# Fitting a helical minibinder to copper resistance protein C

How can a pair of helices cover a protein surface where oily and charged groups lie side by side? The site considered here, on copper resistance protein C from Pseudomonadota, mixes aromatic and aliphatic side chains with acidic and basic ones across strands and loops. A binder has to shield the nonpolar surface from water without leaving buried charges unpartnered.

Target sequence: MPIIAGRALRLSLFLAGCLTSAGAFAHAHLQQPLPAAGSEVEASPQALTLNFSEGIETQFSGVTLTGPQQKTITLGKPVRSDSNKAQLTVPVEQALTPGEYTVDWHVVSVDGHKTKGQYTFTVK

Starting minibinder: SSKEEKEREIDRKMDDFFRKMEEEIKKKAEAAGEKGEEVKKELEEEEREKKERFEALKPDLVEDQ

Modelled complex:
Amino acid sequence: MPIIAGRALRLSLFLAGCLTSAGAFAHAHLQQPLPAAGSEVEASPQALTLNFSEGIETQFSGVTLTGPQQKTITLGKPVRSDSNKAQLTVPVEQALTPGEYTVDWHVVSVDGHKTKGQYTFTVK
Amino acid sequence: SSKEEKEREIDRKMDDFFRKMEEEIKKKAEAAGEKGEEVKKELEEEEREKKERFEALKPDLVEDQ
């Protein structure tokens, strides 16, 4: 049975290295958007709500909504919840027609790290 | 607007952001009383690291405009 460097590594041989581990980079990951990723909704949403794993800086963050036939949908200004700095809310200021919508997002976390992603939802 | 105008707008947003952060650091240091100098040094280091990250992000932030 080798004393596997892997077990020592799992027990933190690299802790002294601390090579910008995930703990040193607080990257925001999308967790629970509304409308939910992959969902179908009966009515046009009044806003897109994006919840993240970390606080985000809204003035350096943004969301693009693309509808059927690759039509870009004009959105209101993104705002962060006063009570939840990890929640980005983007007003939908026009009724969405039935079809599939693509949300492209990019955010900067409060620690200054940029992440981006994409998800879809469908309006019946 | 041109790329140069977008860069100046990002520069302005970053300057304003860090100016407000420095104001918050001052307020927190003052609220910490005798620990104020220690609190200030820690927060200034965090600010310094954040400034470095934002400078590295600037091209992406300009493109996002």

All structures here are computed, and every effect on binding is judged from the modelled interface rather than measured. Each round mutates the reference, meaning the best design so far, and is compared with it. Mutated residues always belong to the binder.

## Round 1: phenylalanine in place of Leu61

Leu61, on the binder's second helix, rests against Phe60 in a target loop. With phenylalanine here, predicted binding is much weaker. The variant has no reliable pose to inspect, but a rigid ring may be too bulky for the space.

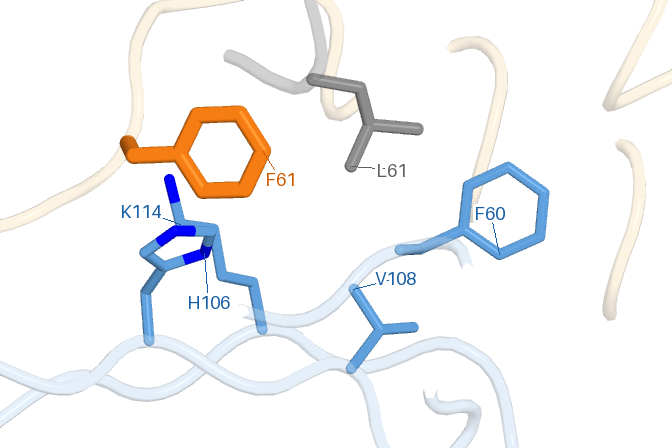
Phenylalanine in place of Leu61, overlaid on the reference pose, with the old side chain gray, the new one orange and target Phe60, His106, Val108 and Lys114 blue. The close-ups each come from a single predicted structure, whose polar contacts are dashed; a bond that most other predictions lack is treated as absent in the text.

## Round 2: isoleucine in place of Leu61

Isoleucine matches the size and oiliness of the leucine touching target Phe60. The calculation strongly disfavors it and finds no dependable pose. Since isoleucine branches closer to the backbone, shape seems to matter here as well as bulk.

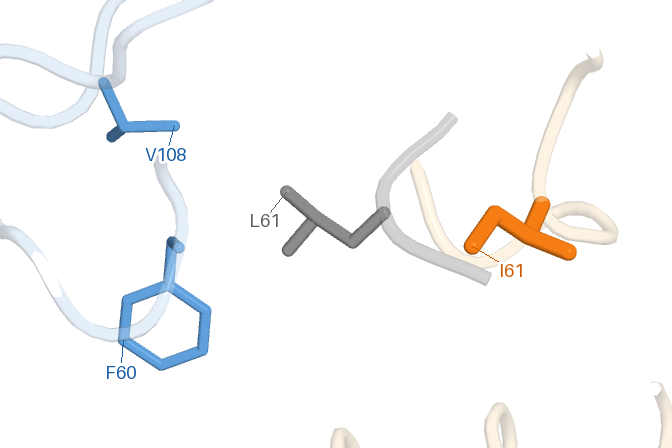
Isoleucine in place of Leu61, overlaid on the reference pose near target Phe60 and Val108.

## Round 3: asparagine in place of Met14

Met14 reaches target Phe60 from the first helix. The predicted effect of asparagine is strongly negative, and the binder's placement becomes uncertain. A short polar amide is probably poor cover for an aromatic ring.

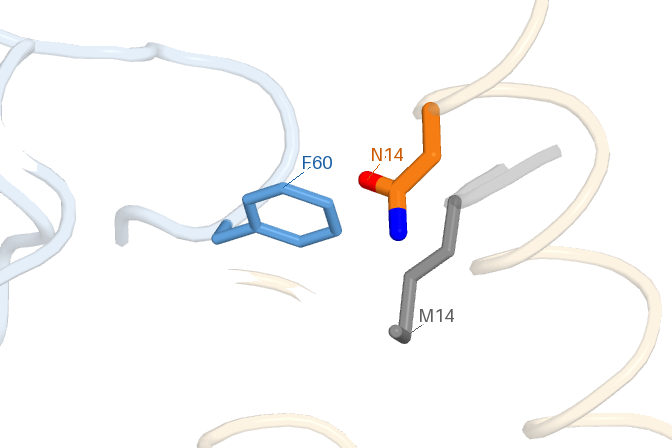
Asparagine in place of Met14, beside target Phe60.

## Round 4: tyrosine in place of Lys13

Lys13 also lies against target Phe60, a reminder that lysine has a nonpolar stem. Tyrosine is predicted to impair binding severely. No trustworthy pose emerges, so lost charge, lost flexibility and added bulk all remain possible causes.

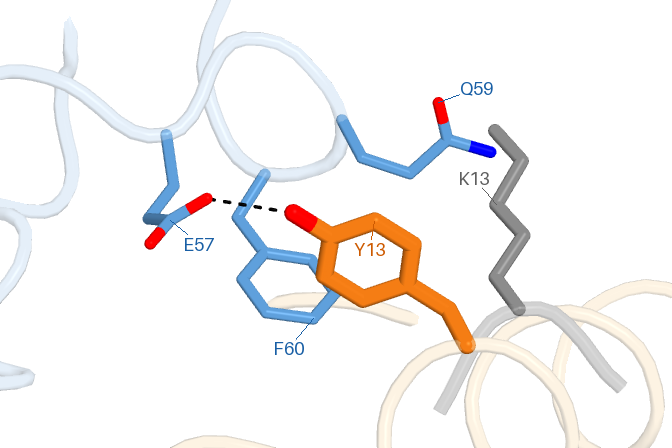
Tyrosine in place of Lys13, with target Glu57, Gln59 and Phe60.

## Round 5: tyrosine in place of Phe17

Phe17 contacts target Glu57, Gln59 and Phe60, and tyrosine adds a hydroxyl to its ring. Predicted binding is stronger, and this variant becomes the reference.

Tyr17 still touches target Glu57 and Phe60 and now hydrogen-bonds to Glu57. Binder Lys13 gains a hydrogen bond to the backbone of target Gln59, while binder Lys50 loses its salt bridge to Glu57. The hydroxyl plausibly suits this border between oily and acidic surface.

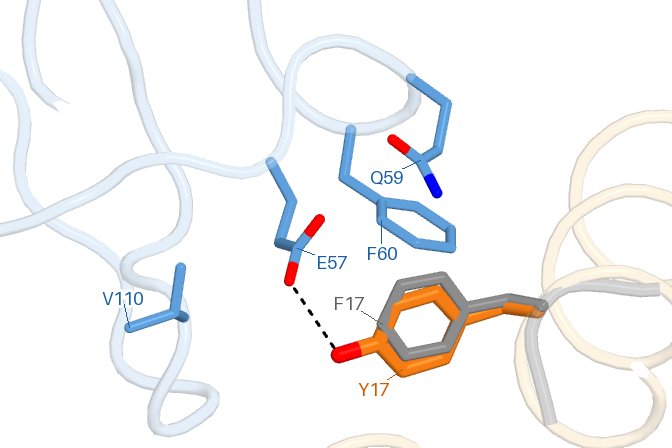
Tyrosine in place of Phe17, with target Glu57, Gln59, Phe60 and Val110.

## Round 6: methionine in place of Phe54

Phe54, on the second helix, covers target Phe60, Val108 and Gly112. Methionine leaves predicted binding about the same, so the reference stands. Met54 touches Phe60 and Val108 but not Gly112, and binder Lys50 regains its salt bridge to target Glu57. The loss and gain may offset each other.

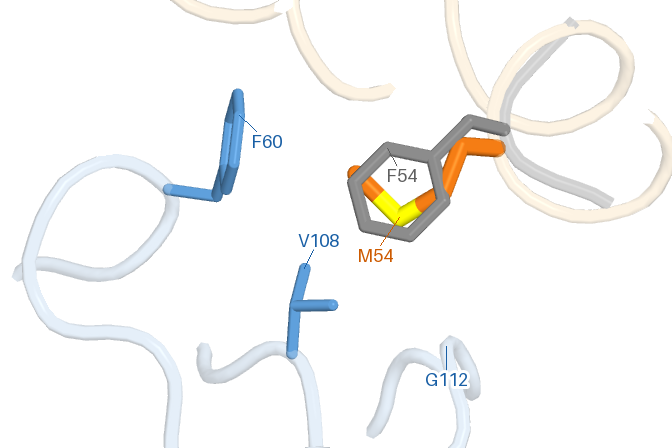
Methionine in place of Phe54, with target Phe60, Val108 and Gly112.

## Round 7: glutamine in place of Arg53

Arg53 donates a hydrogen bond to the backbone of Asp111 in a target loop. Glutamine is heavily disfavored by the calculation, which leaves the complex ill defined. It can also donate hydrogen bonds, but may lack the necessary reach or charge.

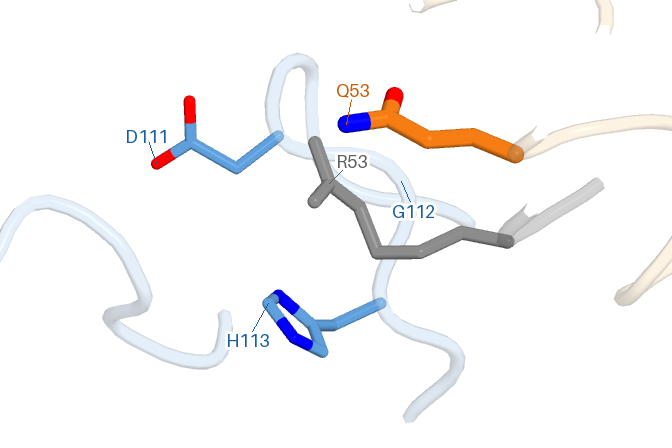
Glutamine in place of Arg53, with target Asp111, Gly112 and His113.

## Round 8: isoleucine in place of Tyr17, tyrosines in place of Arg53 and Phe54

Tyr17 hydrogen-bonds to target Glu57 and Arg53 to the backbone of target Asp111, while Phe54 covers the nonpolar patch. Together the mutations make predicted binding far weaker. Both hydrogen bonds may be lost, but there is no credible pose, and no single mutation can be blamed.

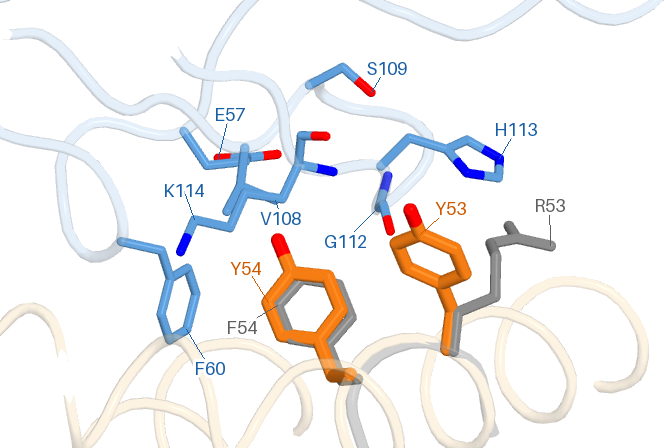
Tyrosines in place of Arg53 and Phe54, overlaid on the reference pose near target Glu57, Phe60, Val108 and His113.

## Round 9: methionines in place of Tyr17 and Glu47, arginine in place of Lys20

Tyr17 meets target Glu57 and Phe60, whereas Lys20 and Glu47 make no lasting contact with the target. The predicted effect is positive, and all three mutations enter the reference.

Met17 lies against Glu57 and Phe60, Arg20 only grazes target Gln59, and Met47 has no steady partner. Elsewhere, binder Ile10 now reaches Phe60, and binder Glu24 and Lys50 form salt bridges with target Lys85 and Glu57, respectively. A flexible methionine may let the helices settle differently, although the credit belongs to the combination.

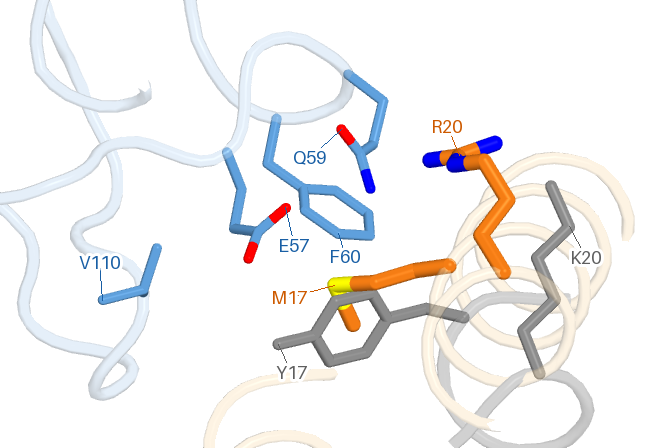
Methionine in place of Tyr17 and arginine in place of Lys20, with target Glu57, Gln59, Phe60 and Val110.

## Round 10: serine in place of Ile10, tyrosine in place of Met17, histidine in place of Lys50

Ile10 and Met17 touch target Phe60, and Met17 also meets target Glu57, the salt-bridge partner of Lys50. This set is predicted to impair binding greatly, with no reliable arrangement of the chains. Losing nonpolar cover and a charge pair at once could explain it.

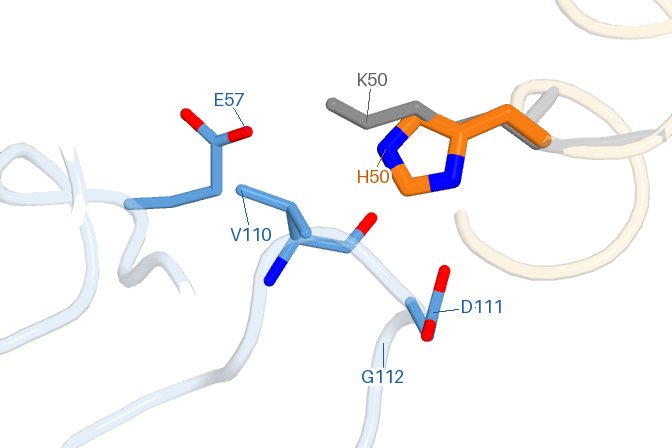
Histidine in place of Lys50, overlaid on the reference pose near target Glu57, Val110, Asp111 and Gly112.

## Round 11: phenylalanine in place of Met17

This mutation restores the starting residue where Met17 touches target Glu57 and Phe60. Predicted binding is much weaker. The ring keeps both contacts, and binder Asp64 gains a hydrogen bond to target His106. However, binder Ile10 leaves Phe60, binder Lys13 stops resting on target Gln59, and the salt bridge to target Lys85 disappears. The stiff ring may hold the first helix in a poorer position.

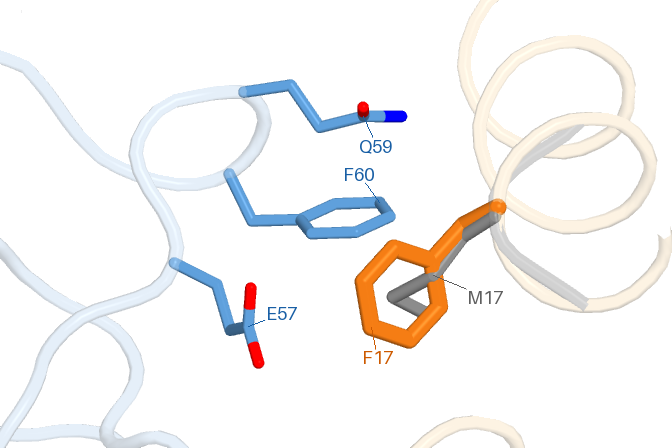
Phenylalanine in place of Met17, with the reference binder overlaid on the new pose near target Glu57, Gln59 and Phe60.

## Round 12: aspartate in place of Phe54

Phe54 sits over target Phe60, Val108 and Gly112. Aspartate has a large negative predicted effect and yields no convincing pose. Stripping water from a carboxylate to press it against nonpolar surface is probably too costly.

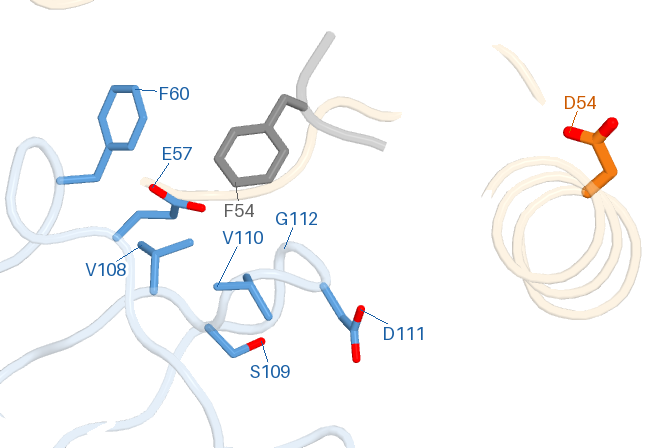
Aspartate in place of Phe54, overlaid on the reference pose near target Glu57, Phe60, Val108 and Gly112.

## Round 13: histidine in place of Lys50

Lys50, which pairs with target Glu57, now changes alone. The calculation strongly disfavors histidine and cannot place the binder with confidence. Shorter and mostly uncharged at neutral pH, histidine probably cannot sustain the salt bridge. This mutation alone could account for round 10.

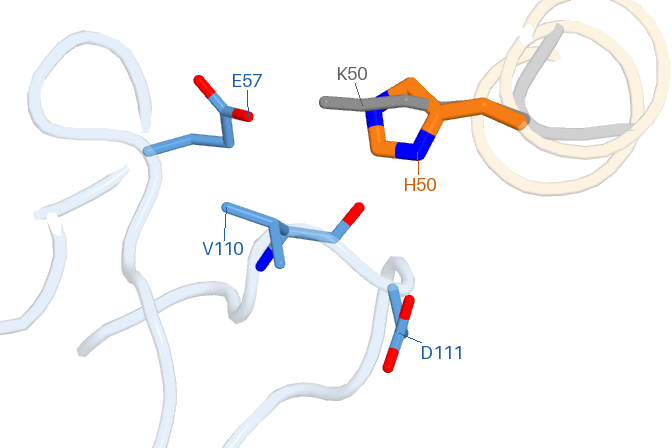
Histidine in place of Lys50, overlaid on the reference pose near target Glu57, Val110 and Asp111.

## Round 14: asparagine in place of Leu61

Asparagine roughly mimics the outline of the leucine that meets target Phe60, but is polar. Predicted binding falls sharply, and the pose is uncertain. Together with rounds 1 and 2, this suggests a need for both leucine's shape and its oiliness.

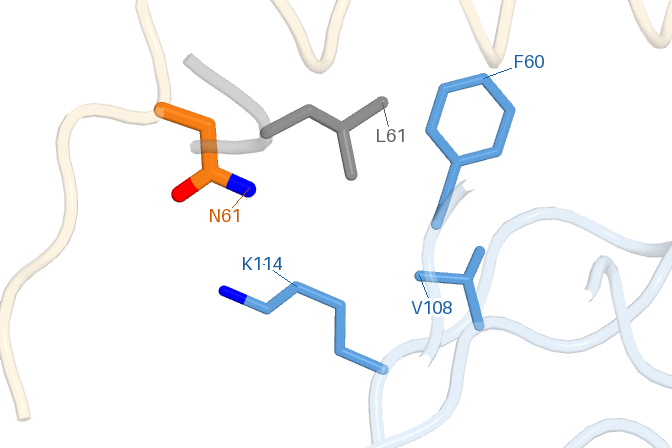
Asparagine in place of Leu61, overlaid on the reference pose near target Phe60, Val108 and Lys114.

## Round 15: methionine in place of Ile10, tyrosines in place of Arg53 and Asp64

Ile10 touches target Phe60, while Arg53 and Asp64 form salt bridges with target Asp111 and Lys114, respectively. The predicted effect is strongly negative, with no dependable complex. Removing the charge pairs is a plausible cause, though the mutations' contributions cannot be separated.

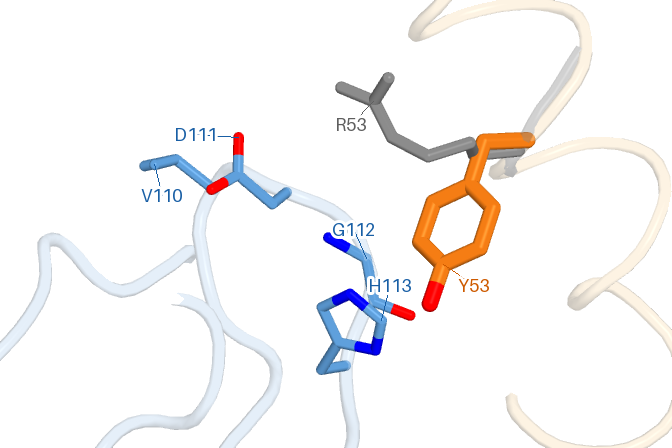
Tyrosine in place of Arg53, overlaid on the reference pose near target Val110, Asp111, Gly112 and His113.

## Round 16: asparagine in place of Asp60

Asp60 only brushes Lys114, on a target strand. Its neutral counterpart is predicted to impair binding. Asn60 nevertheless lies against Lys114 and hydrogen-bonds to it, so the contacts do not explain the result. Longer-range attraction between the charges may have been useful.

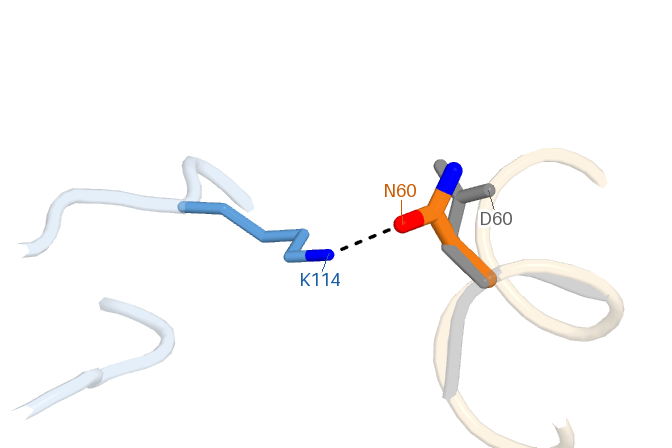
Asparagine in place of Asp60, with the reference binder overlaid on the new pose near target Lys114.

## Round 17: arginine in place of Glu52

Glu52, on the second helix, has no persistent target contact. Reversing its charge leaves predicted binding essentially unchanged, and the reference is kept. Arg52 finds no partner either, probably because it lies outside the interface.

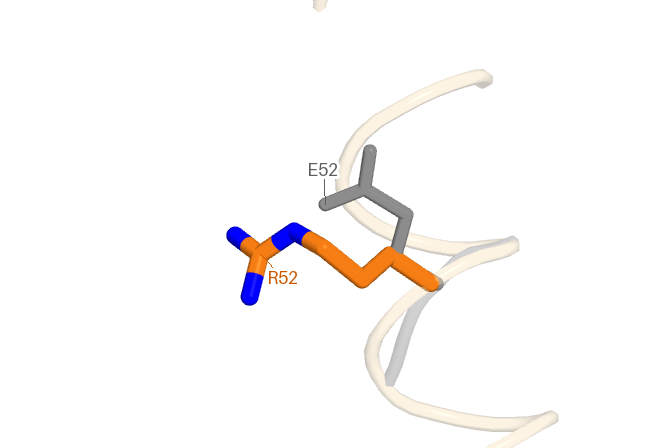
Arginine in place of Glu52, with no target residue near enough to draw.

## Round 18: methionine in place of Phe54

Phe54 still covers target Phe60, Val108 and Gly112, but the binder now carries the round 9 mutations. Methionine is favored by the calculation and joins the reference.

Met54 keeps the same partners. Binder Arg53 gives up its salt bridge to target Asp111 and leans on target His113, binder Asp64 hydrogen-bonds to target His106, and the salt bridge to target Lys85 is lost. A pliable side chain may let the second helix adjust. The same mutation was neutral in round 6, so its value appears to depend on the surrounding sequence.

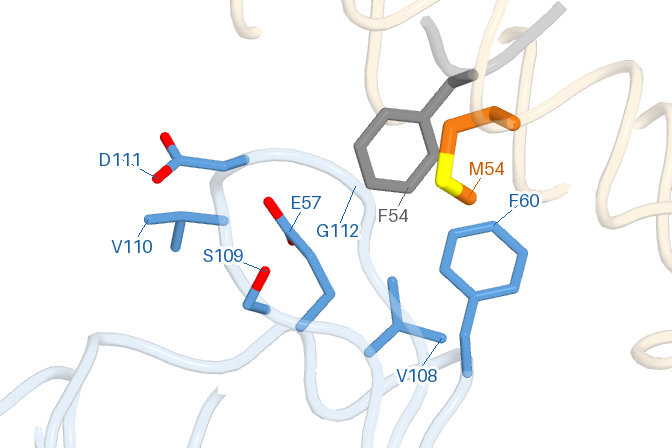
Methionine in place of Phe54, with target Glu57, Phe60, Val108 and Gly112.

## Round 19: phenylalanine in place of Met17

Met17 touches target Glu57 and Phe60, now in a binder carrying Met54. With phenylalanine, predicted binding is far weaker, and the reference stays. The ring adds contact with target Gln59, but binder Ile10, Lys13 and Met54 lose their packing against target Phe60, Gln59 and Val108, respectively. As in round 11, the ring seems to fit at its neighbors' expense.

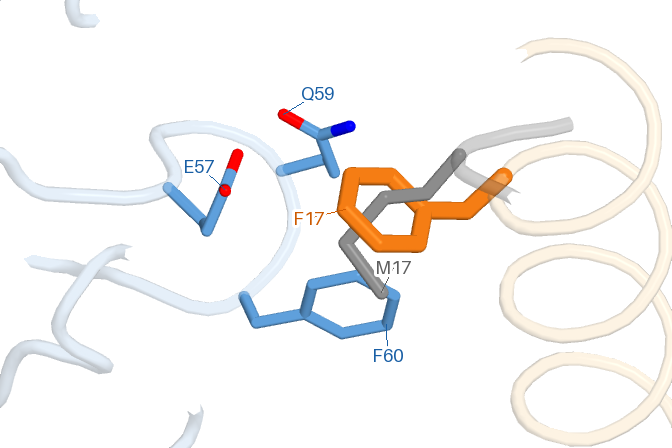
Phenylalanine in place of Met17, with target Glu57, Gln59 and Phe60.

## The resulting design

The best design is that of round 18, with a confidently modelled interface and far stronger predicted binding than the start. It carries methionines in place of Phe17, Glu47 and Phe54, and arginine in place of Lys20.

Final sequence: SSKEEKEREIDRKMDDMFRRMEEEIKKKAEAAGEKGEEVKKELEEEMREKKERMEALKPDLVEDQ

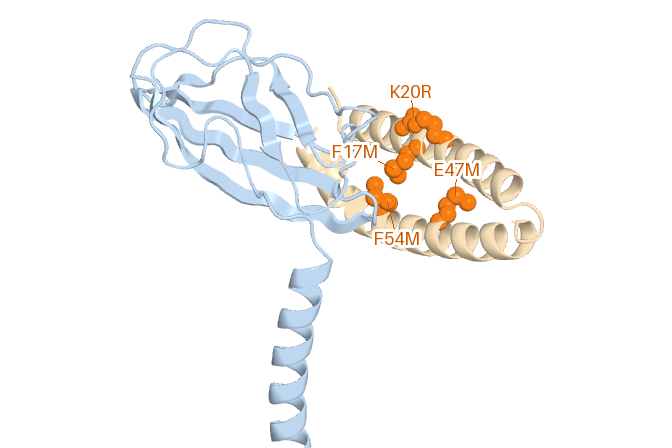
The final complex, with the target pale blue, the binder pale orange and side chains that differ from the start as orange spheres.

## What this target wants from a binder

The predictions favor a close nonpolar collar around target Phe60, built from binder Ile10, Met14, Met17, Met54, Leu61 and the stem of Lys13. Leucine is preferred at position 61 over every alternative tried. In the final setting, flexible methionine is favored over phenylalanine at positions 17 and 54.

Around that collar, the predictions favor charged side chains that reach their partners. On the binder, Lys50 pairs with target Glu57, Lys13 and Arg53 hydrogen-bond to the target backbone at Gln59 and Asp111, and Asp64 engages target His106 and Lys114. An acid is also preferred to its amide at binder position 60.

The calculations argue against small polar or charged residues at binder positions 14, 54 and 61, aromatic rings at 13 and 61, phenylalanine at 17, and shorter, neutral replacements for Lys50 or Arg53.